# Mutations in a nanobody directed at a DUF982 protein

The target was a DUF982 domain-containing protein from Rhizobiaceae.

Target sequence: MIDRRAELGLWIPRLETILISRGVLSDDGELVAQVGSRFPKDVEDALDGFIENPIELMGLLKICRDACDGRPLSPAVLMAAHLMTREVLQALEAAGAIDFKH

Starting nanobody, numbered sequentially along the chain: ELQLVESGGGLVQAGGSLTVSCAASGFTFSKSMMHWSRQAPGKERELVATIFRSGDLDYADTVKGRFTISRDNAKNTLYLQMNSLKPEDTAMYYCARLTLNSIEYGYWGQGTQVTVSG

Structure prediction before any mutation:
Amino acid sequence: MIDRRAELGLWIPRLETILISRGVLSDDGELVAQVGSRFPKDVEDALDGFIENPIELMGLLKICRDACDGRPLSPAVLMAAHLMTREVLQALEAAGAIDFKH
Amino acid sequence: ELQLVESGGGLVQAGGSLTVSCAASGFTFSKSMMHWSRQAPGKERELVATIFRSGDLDYADTVKGRFTISRDNAKNTLYLQMNSLKPEDTAMYYCARLTLNSIEYGYWGQGTQVTVSG
Repeated sequence: MIDRRAELGLWIPRLETILISRGVLSDDGELVAQVGSRFPKDVEDALDGFIENPIELMGLLKICRDACDGRPLSPAVLMAAHLMTREVLQALEAAGAIDFKH
Repeated sequence: ELQLVESGGGLVQAGGSLTVSCAASGFTFSKSMMHWSRQAPGKERELVATIFRSGDLDYADTVKGRFTISRDNAKNTLYLQMNSLKPEDTAMYYCARLTLNSIEYGYWGQGTQVTVSG
């Protein structure tokens, strides 16, 4: 049996770290003001329409944060949020940012 | 605009098989996370099967081993093959691109009815 709340508890800090590093979130977990209605290009390319805009991403994060806090969610919403977060993480970790290591 | 049209439902006897289809347009199908859900009368909507952009699959425990989700990217078509059908599988079956709208607001196609007689 999958404990979706427990897995989200592991995944959400990782996702937030990635989003901070890509300039989407500030350190306090809010959208960076200059992001506006569109993702930075590297994030937009990685998500490729799965999450259309930053407001939708913040909606997913709110559901996931509620799940981690133990707030009531329907089983369908919890399952969907869990699966969507897995997809977002896979997309962002696999695609990577533009490589500036050199 | 996004369009999802489910088809292939019908009446089938318990133990039988049926495949339902979903024709998709208005988005990049091959790069989307797609799912099937179902709703029986008087019951809550249940997420049944999901296909990830990677091709990974996830199933509800109630259908694991009996149902198979797949897609044909050349035809922009999502499939759900249902084997060993039971009366409790009777429901309206919906496909969707997995988004917050498809979860929070219930934006689904019109669905295709599957009825399993017993």

All structures and binding outcomes were predicted by computer rather than measured.

## Asp58Arg and Leu98Asp

Asp58Arg in the binder's CDR2 and Leu98Asp in its CDR3 together disfavored predicted binding. One reversed a charge and the other replaced a hydrophobic side chain with an acid. Neither design could be placed reliably on the target, so no contact explained the loss. The starting design remained the parent.

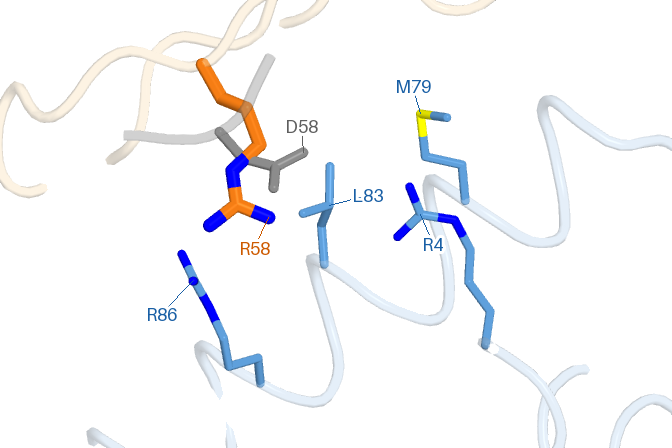
Asp58Arg, with the old side chain in gray, the new one in orange, and target Arg4, Met79, Leu83 and Arg86 in blue. Each close-up shows one of several predicted models, with close polar atoms joined by dashes; the description keeps to bonds found in a majority of the models.

## Asp56Thr and Asp58Gly

With Asp56Thr and Asp58Gly in place, the binder was predicted to engage the target less well than the parent did. Removing two CDR2 acids may have cost electrostatic attraction, but the binding geometry remained uncertain.

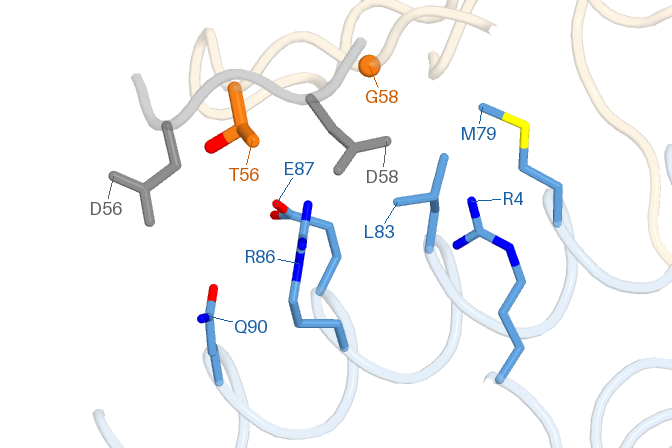
Asp56Thr and Asp58Gly, with target Arg4, Leu83, Arg86 and Gln90.

## Asp56Gly

The Asp56Gly mutant showed poorer predicted binding. Glycine removes the carboxylate and loosens the backbone, and without a dependable complex these effects could not be distinguished.

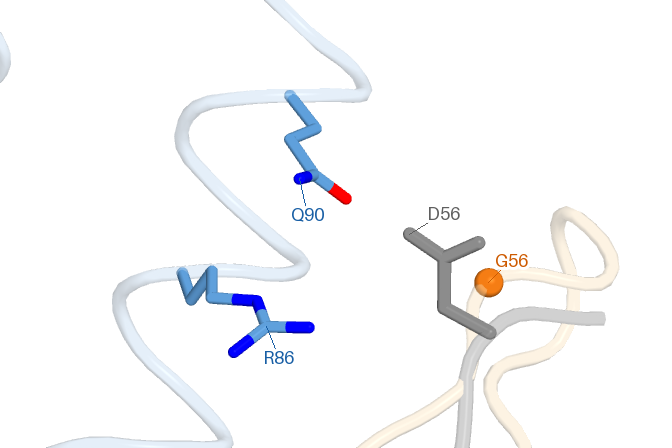
Asp56Gly, with target Arg86 and Gln90.

## Phe52Leu and Asp58Tyr

Phe52Leu and Asp58Tyr in CDR2 had a roughly neutral influence on predicted binding. The binder's placement was still unresolved, and the mutations could have been individually harmless or mutually offsetting. Neither was kept.

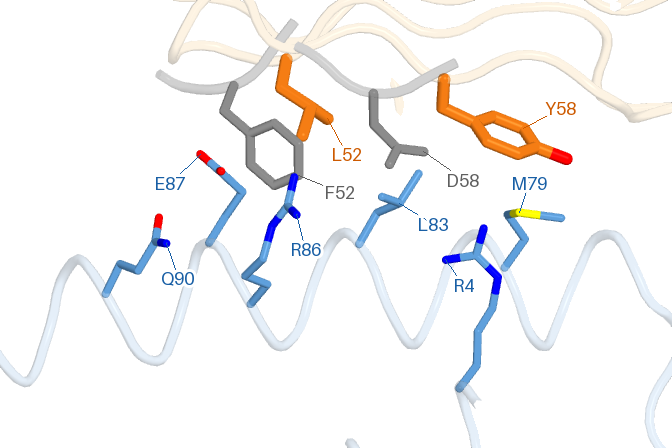
Phe52Leu and Asp58Tyr, with target Arg4, Leu83, Arg86 and Glu87.

## Met33Val

With Met33Val in CDR1, modelled engagement of the target was far better than the parent's. The complex now had a well-defined geometry, in which Val33 rested against target Phe50 and Glu87. A short, branched side chain probably allowed a close approach that the longer methionine had hindered. This mutant became the parent.

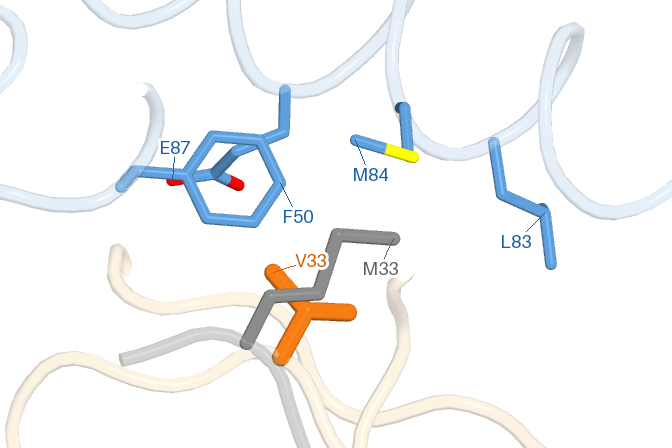
Met33Val, with target Phe50, Leu83, Met84 and Glu87.

## Ile103Trp

The Ile103Trp mutant showed essentially unchanged predicted binding. In CDR3, isoleucine had touched target Ala76, Val77 and Ala80. Tryptophan kept both alanines and exchanged Val77 for Met79, while binder Leu100 gained target Ala81. The larger ring apparently rearranged the hydrophobic contacts without improving them, and isoleucine was retained.

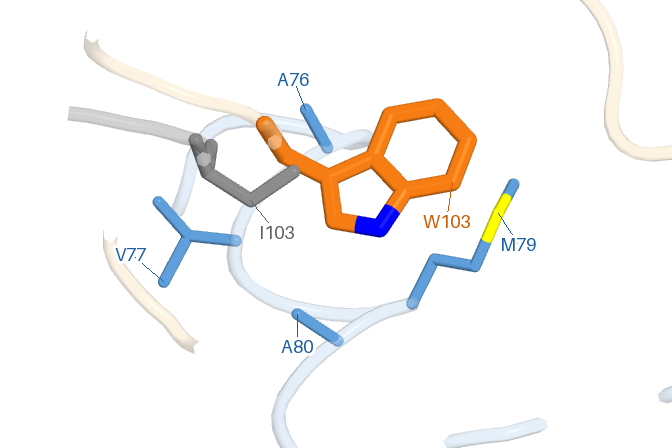
Ile103Trp, with target Ala76, Val77, Met79 and Ala80.

## Leu98Phe

Leu98Phe in CDR3 strongly disfavored predicted binding. Leucine had nestled against Ala80, Leu83 and Met84, a hydrophobic patch on a target helix, whereas the mutant could not be positioned with confidence. The rigid ring was probably the wrong shape for this patch.

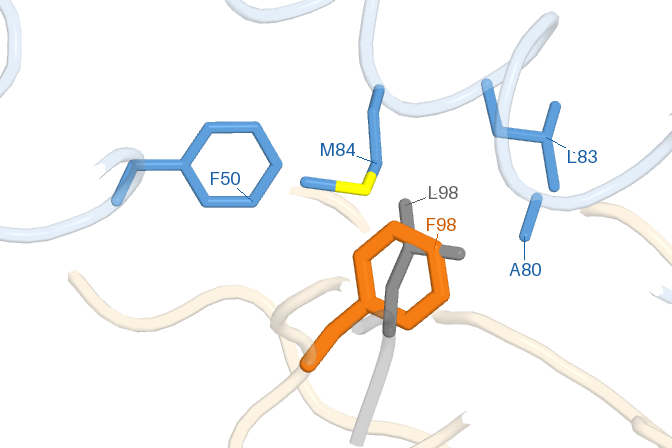
Leu98Phe, with target Phe50, Ala80, Leu83 and Met84.

## Leu98Tyr

With Leu98Tyr in place, predicted engagement was far worse than the parent's. Leucine's fit against target Ala80, Leu83 and Met84 again gave way to an uncertain complex. Since tyrosine and phenylalanine fared alike, the ring was a likelier cause than the hydroxyl group.

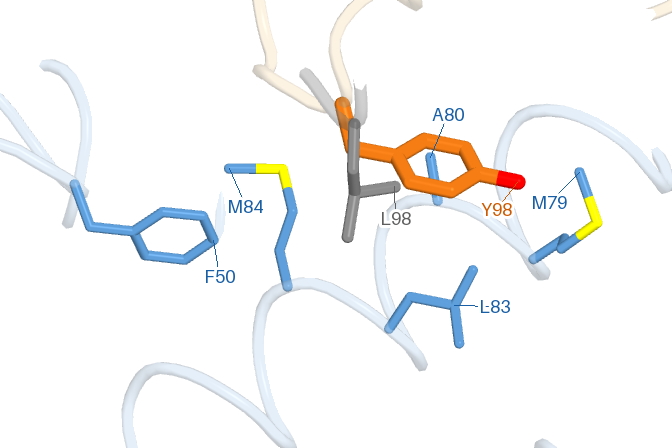
Leu98Tyr, with target Phe50, Met79, Ala80, Leu83 and Met84.

## Arg53Leu

The Arg53Leu mutant showed poorer computed binding. This CDR2 arginine had lain against target Phe50 and Glu87, formed a salt bridge with that glutamate, and hydrogen-bonded to the backbone of target Leu47. Leucine preserved the packing and made a backbone hydrogen bond with Glu87, which apparently did not make up for the lost polar interactions. Arginine was retained.

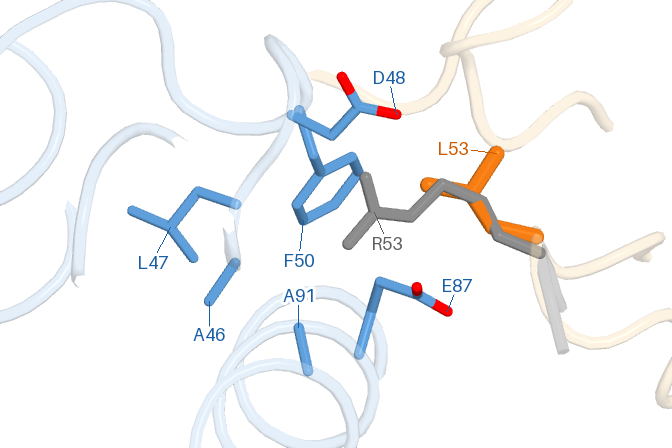
Arg53Leu, with target Leu47, Phe50 and Glu87.

## Glu104Leu

Glu104Leu in CDR3 favored predicted binding. Glutamate had made no lasting contact, whereas leucine reached target Ile63 and Val77, nonpolar residues likely to prefer it to an acid.

The effects spread beyond this site. Binder Leu47, in the framework, gained target Ala76 and Ala80, and binder Thr50 gained target Leu83, although binder Leu100 lost target Leu60 and Met84. This mutant became the parent.

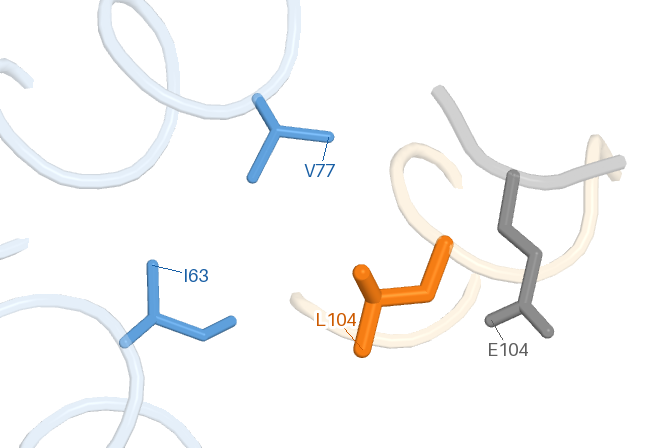
Glu104Leu, with target Ile63 and Val77.

## Asp58Tyr

With Asp58Tyr in CDR2, the binder was expected to engage the target less well than the parent did. Aspartate had formed salt bridges with target Arg4 and Arg86 and touched Leu83. Tyrosine hydrogen-bonded to Arg4 and lay against it, Met79 and Leu83, while binder Ile103 gained target Met84. The added packing seemed worth less than the lost charge pairing, and aspartate stayed.

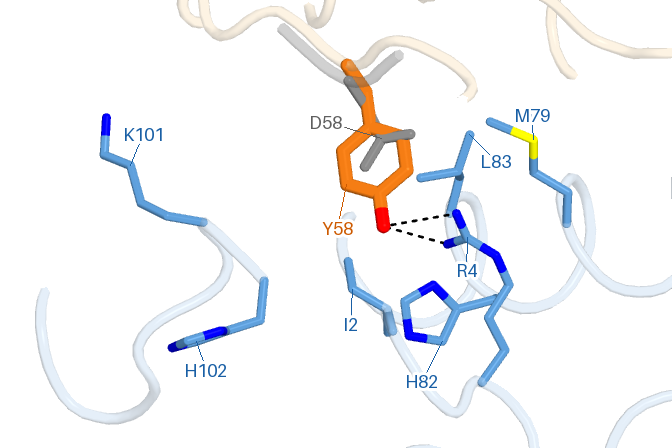
Asp58Tyr, with target Ile2, Arg4, Met79 and Leu83.

## Leu98Phe in the Glu104Leu background

The Leu98Phe mutant of this parent showed far poorer predicted binding. This time the complex was interpretable: phenylalanine kept leucine's contacts with target Ala80, Leu83 and Met84 and added Phe50. Other gains included a salt bridge from binder Arg97 to target Glu52.

However, binder Val33, Leu47 and Thr50 lost their respective contacts with target Glu87, Ala76 and Leu83. The ring may have made room for itself by displacing well-fitted neighbors.

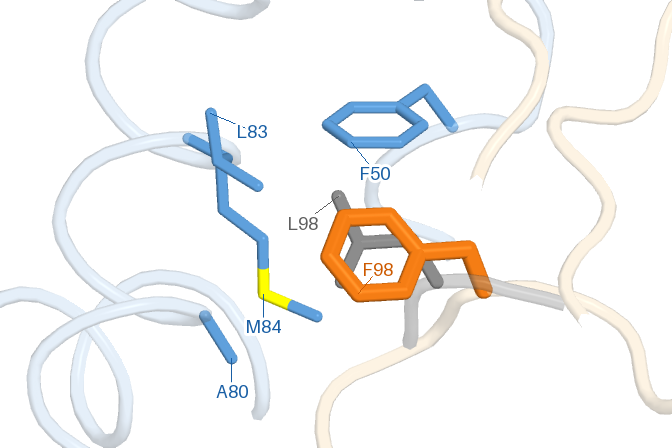
Leu98Phe, with target Phe50, Ala80, Leu83 and Met84.

## Leu98Ile

Leu98Ile strongly disfavored modelled binding. Isoleucine held target Leu83 and Met84 but lost Ala80. Binder Leu47 also parted from target Ala76 and Ala80, and binder Asp56 traded its salt bridge with target Arg86 for a hydrogen bond to Gln90. Because leucine and isoleucine are isomers, the result suggested that branching mattered as well as size. Leu98 was retained.

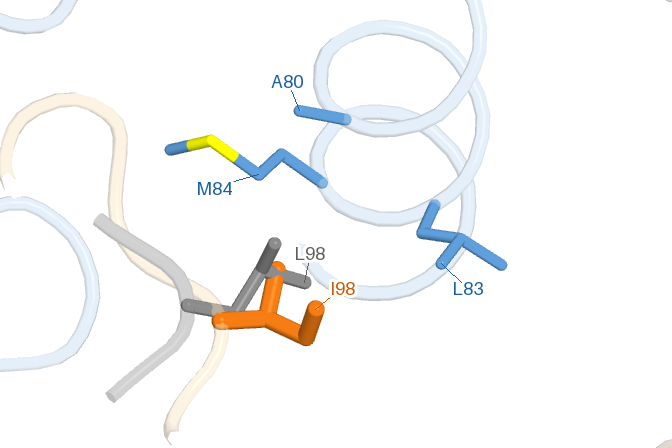
Leu98Ile, with target Ala80, Leu83 and Met84.

## Phe52Met and Leu57Thr

With Phe52Met and Leu57Thr in CDR2, predicted engagement was better than the parent's. Phenylalanine had contacted target Leu83, Arg86 and Glu87, and methionine kept all but Arg86. Binder Leu57 had only grazed that arginine, and threonine made no persistent contact. Binder Ile103 gained target Met84, while binder Asp58 lost its salt bridge with target Arg86.

Flexible methionine may have settled more easily against the helix, but the contacts did not clearly explain the gain or assign it to either mutation. Both were carried into the new parent.

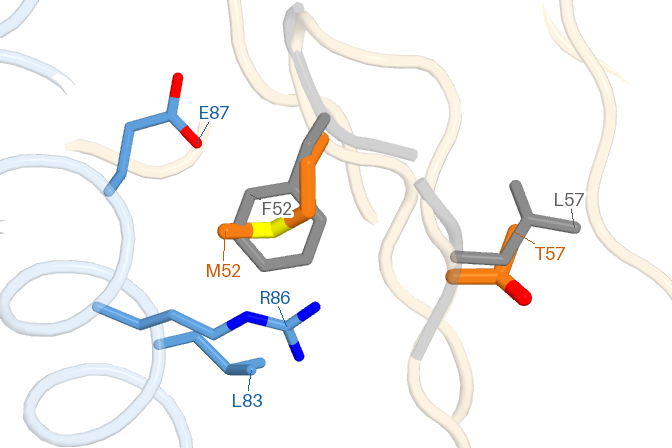
Phe52Met and Leu57Thr, with target Leu83, Arg86 and Glu87.

## Thr57Leu and Thr99Ser

The mutant combining Thr57Leu and Thr99Ser showed about the same predicted binding. Neither residue at binder position 57 held a stable contact, and serine at CDR3 position 99, like threonine, only brushed target Glu56 and Met84. Both positions appeared peripheral, and the parent was kept.

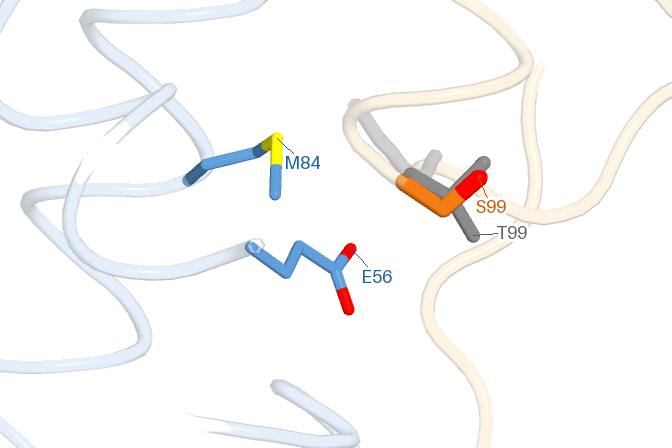
Thr99Ser, with target Glu56 and Met84.

## Ile103Trp in the Phe52Met, Leu57Thr and Glu104Leu background

In this parent, Ile103Trp strongly disfavored predicted binding. Isoleucine now lay against target Val77, Ala80 and Met84, whereas tryptophan reached only Ala76 and Ala80. Binder Met52 gained target Arg86, evidently without compensating. The same mutation had earlier been neutral, so the intervening changes may have seated CDR3 in a way that left less room for the ring.

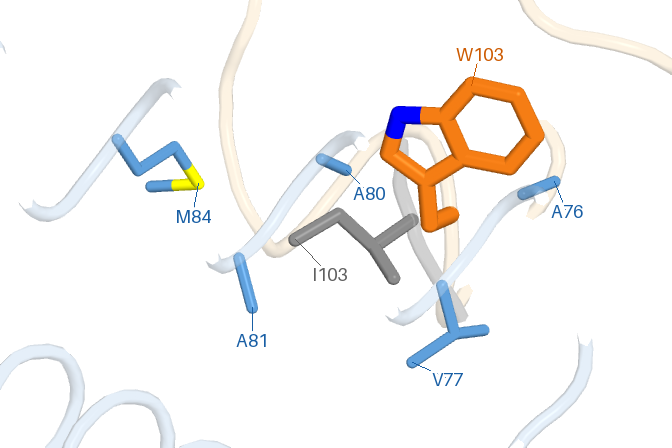
Ile103Trp, with target Ala76, Val77, Ala80 and Met84.

## Leu100Asp

With Leu100Asp in CDR3, computed engagement was far worse than the parent's. Leucine had rested on target Glu56 and Gly59. Aspartate gave up this packing and brought a negative charge close to Glu56, probably adding repulsion. The mutation was not kept.

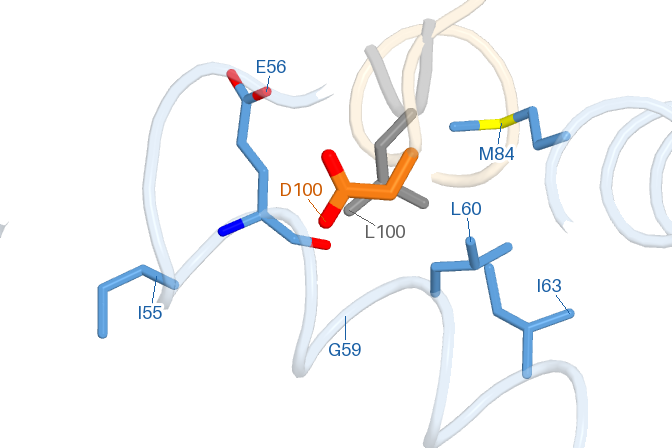
Leu100Asp, with target Glu56, Gly59, Leu60 and Met84.

## Met33Val, Phe52Met, Leu57Thr and Glu104Leu together

The best design carried these four mutations. Its interface was modelled with confidence, and its predicted binding was far better than that of the starting nanobody.

Final sequence: ELQLVESGGGLVQAGGSLTVSCAASGFTFSKSVMHWSRQAPGKERELVATIMRSGDTDYADTVKGRFTISRDNAKNTLYLQMNSLKPEDTAMYYCARLTLNSILYGYWGQGTQVTVSG

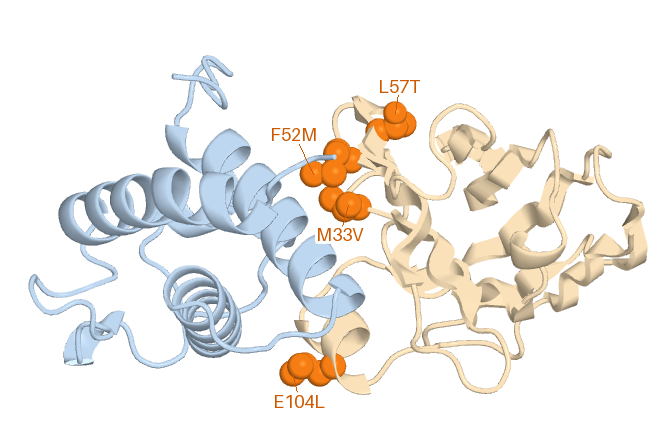
The final complex, with the target in pale blue, the binder in pale orange, and side chains that differ from the start as orange spheres.

The predictions favored aliphatic side chains against the target's helical surface at Val77, Ala80, Leu83 and Met84: leucine at binder position 98 and isoleucine at 103, supported by binder Leu47 and Thr50. They also favored compact valine at 33 beside target Phe50, leucine at 100, and methionine at 52 when introduced with Thr57. Leucine was preferred to glutamate at 104, although its packing was not among the final model's contacts.

Around this core, the favored design paired opposite charges, matching binder Lys31 with target Asp48, binder Arg53 with target Glu87, and binder Asp58 with target Arg4.

The predictions argued against aromatic residues or isoleucine at binder position 98, tryptophan at 103 in the final background, an acid at 100 beside target Glu56, and loss of the charges at binder positions 53, 56 and 58.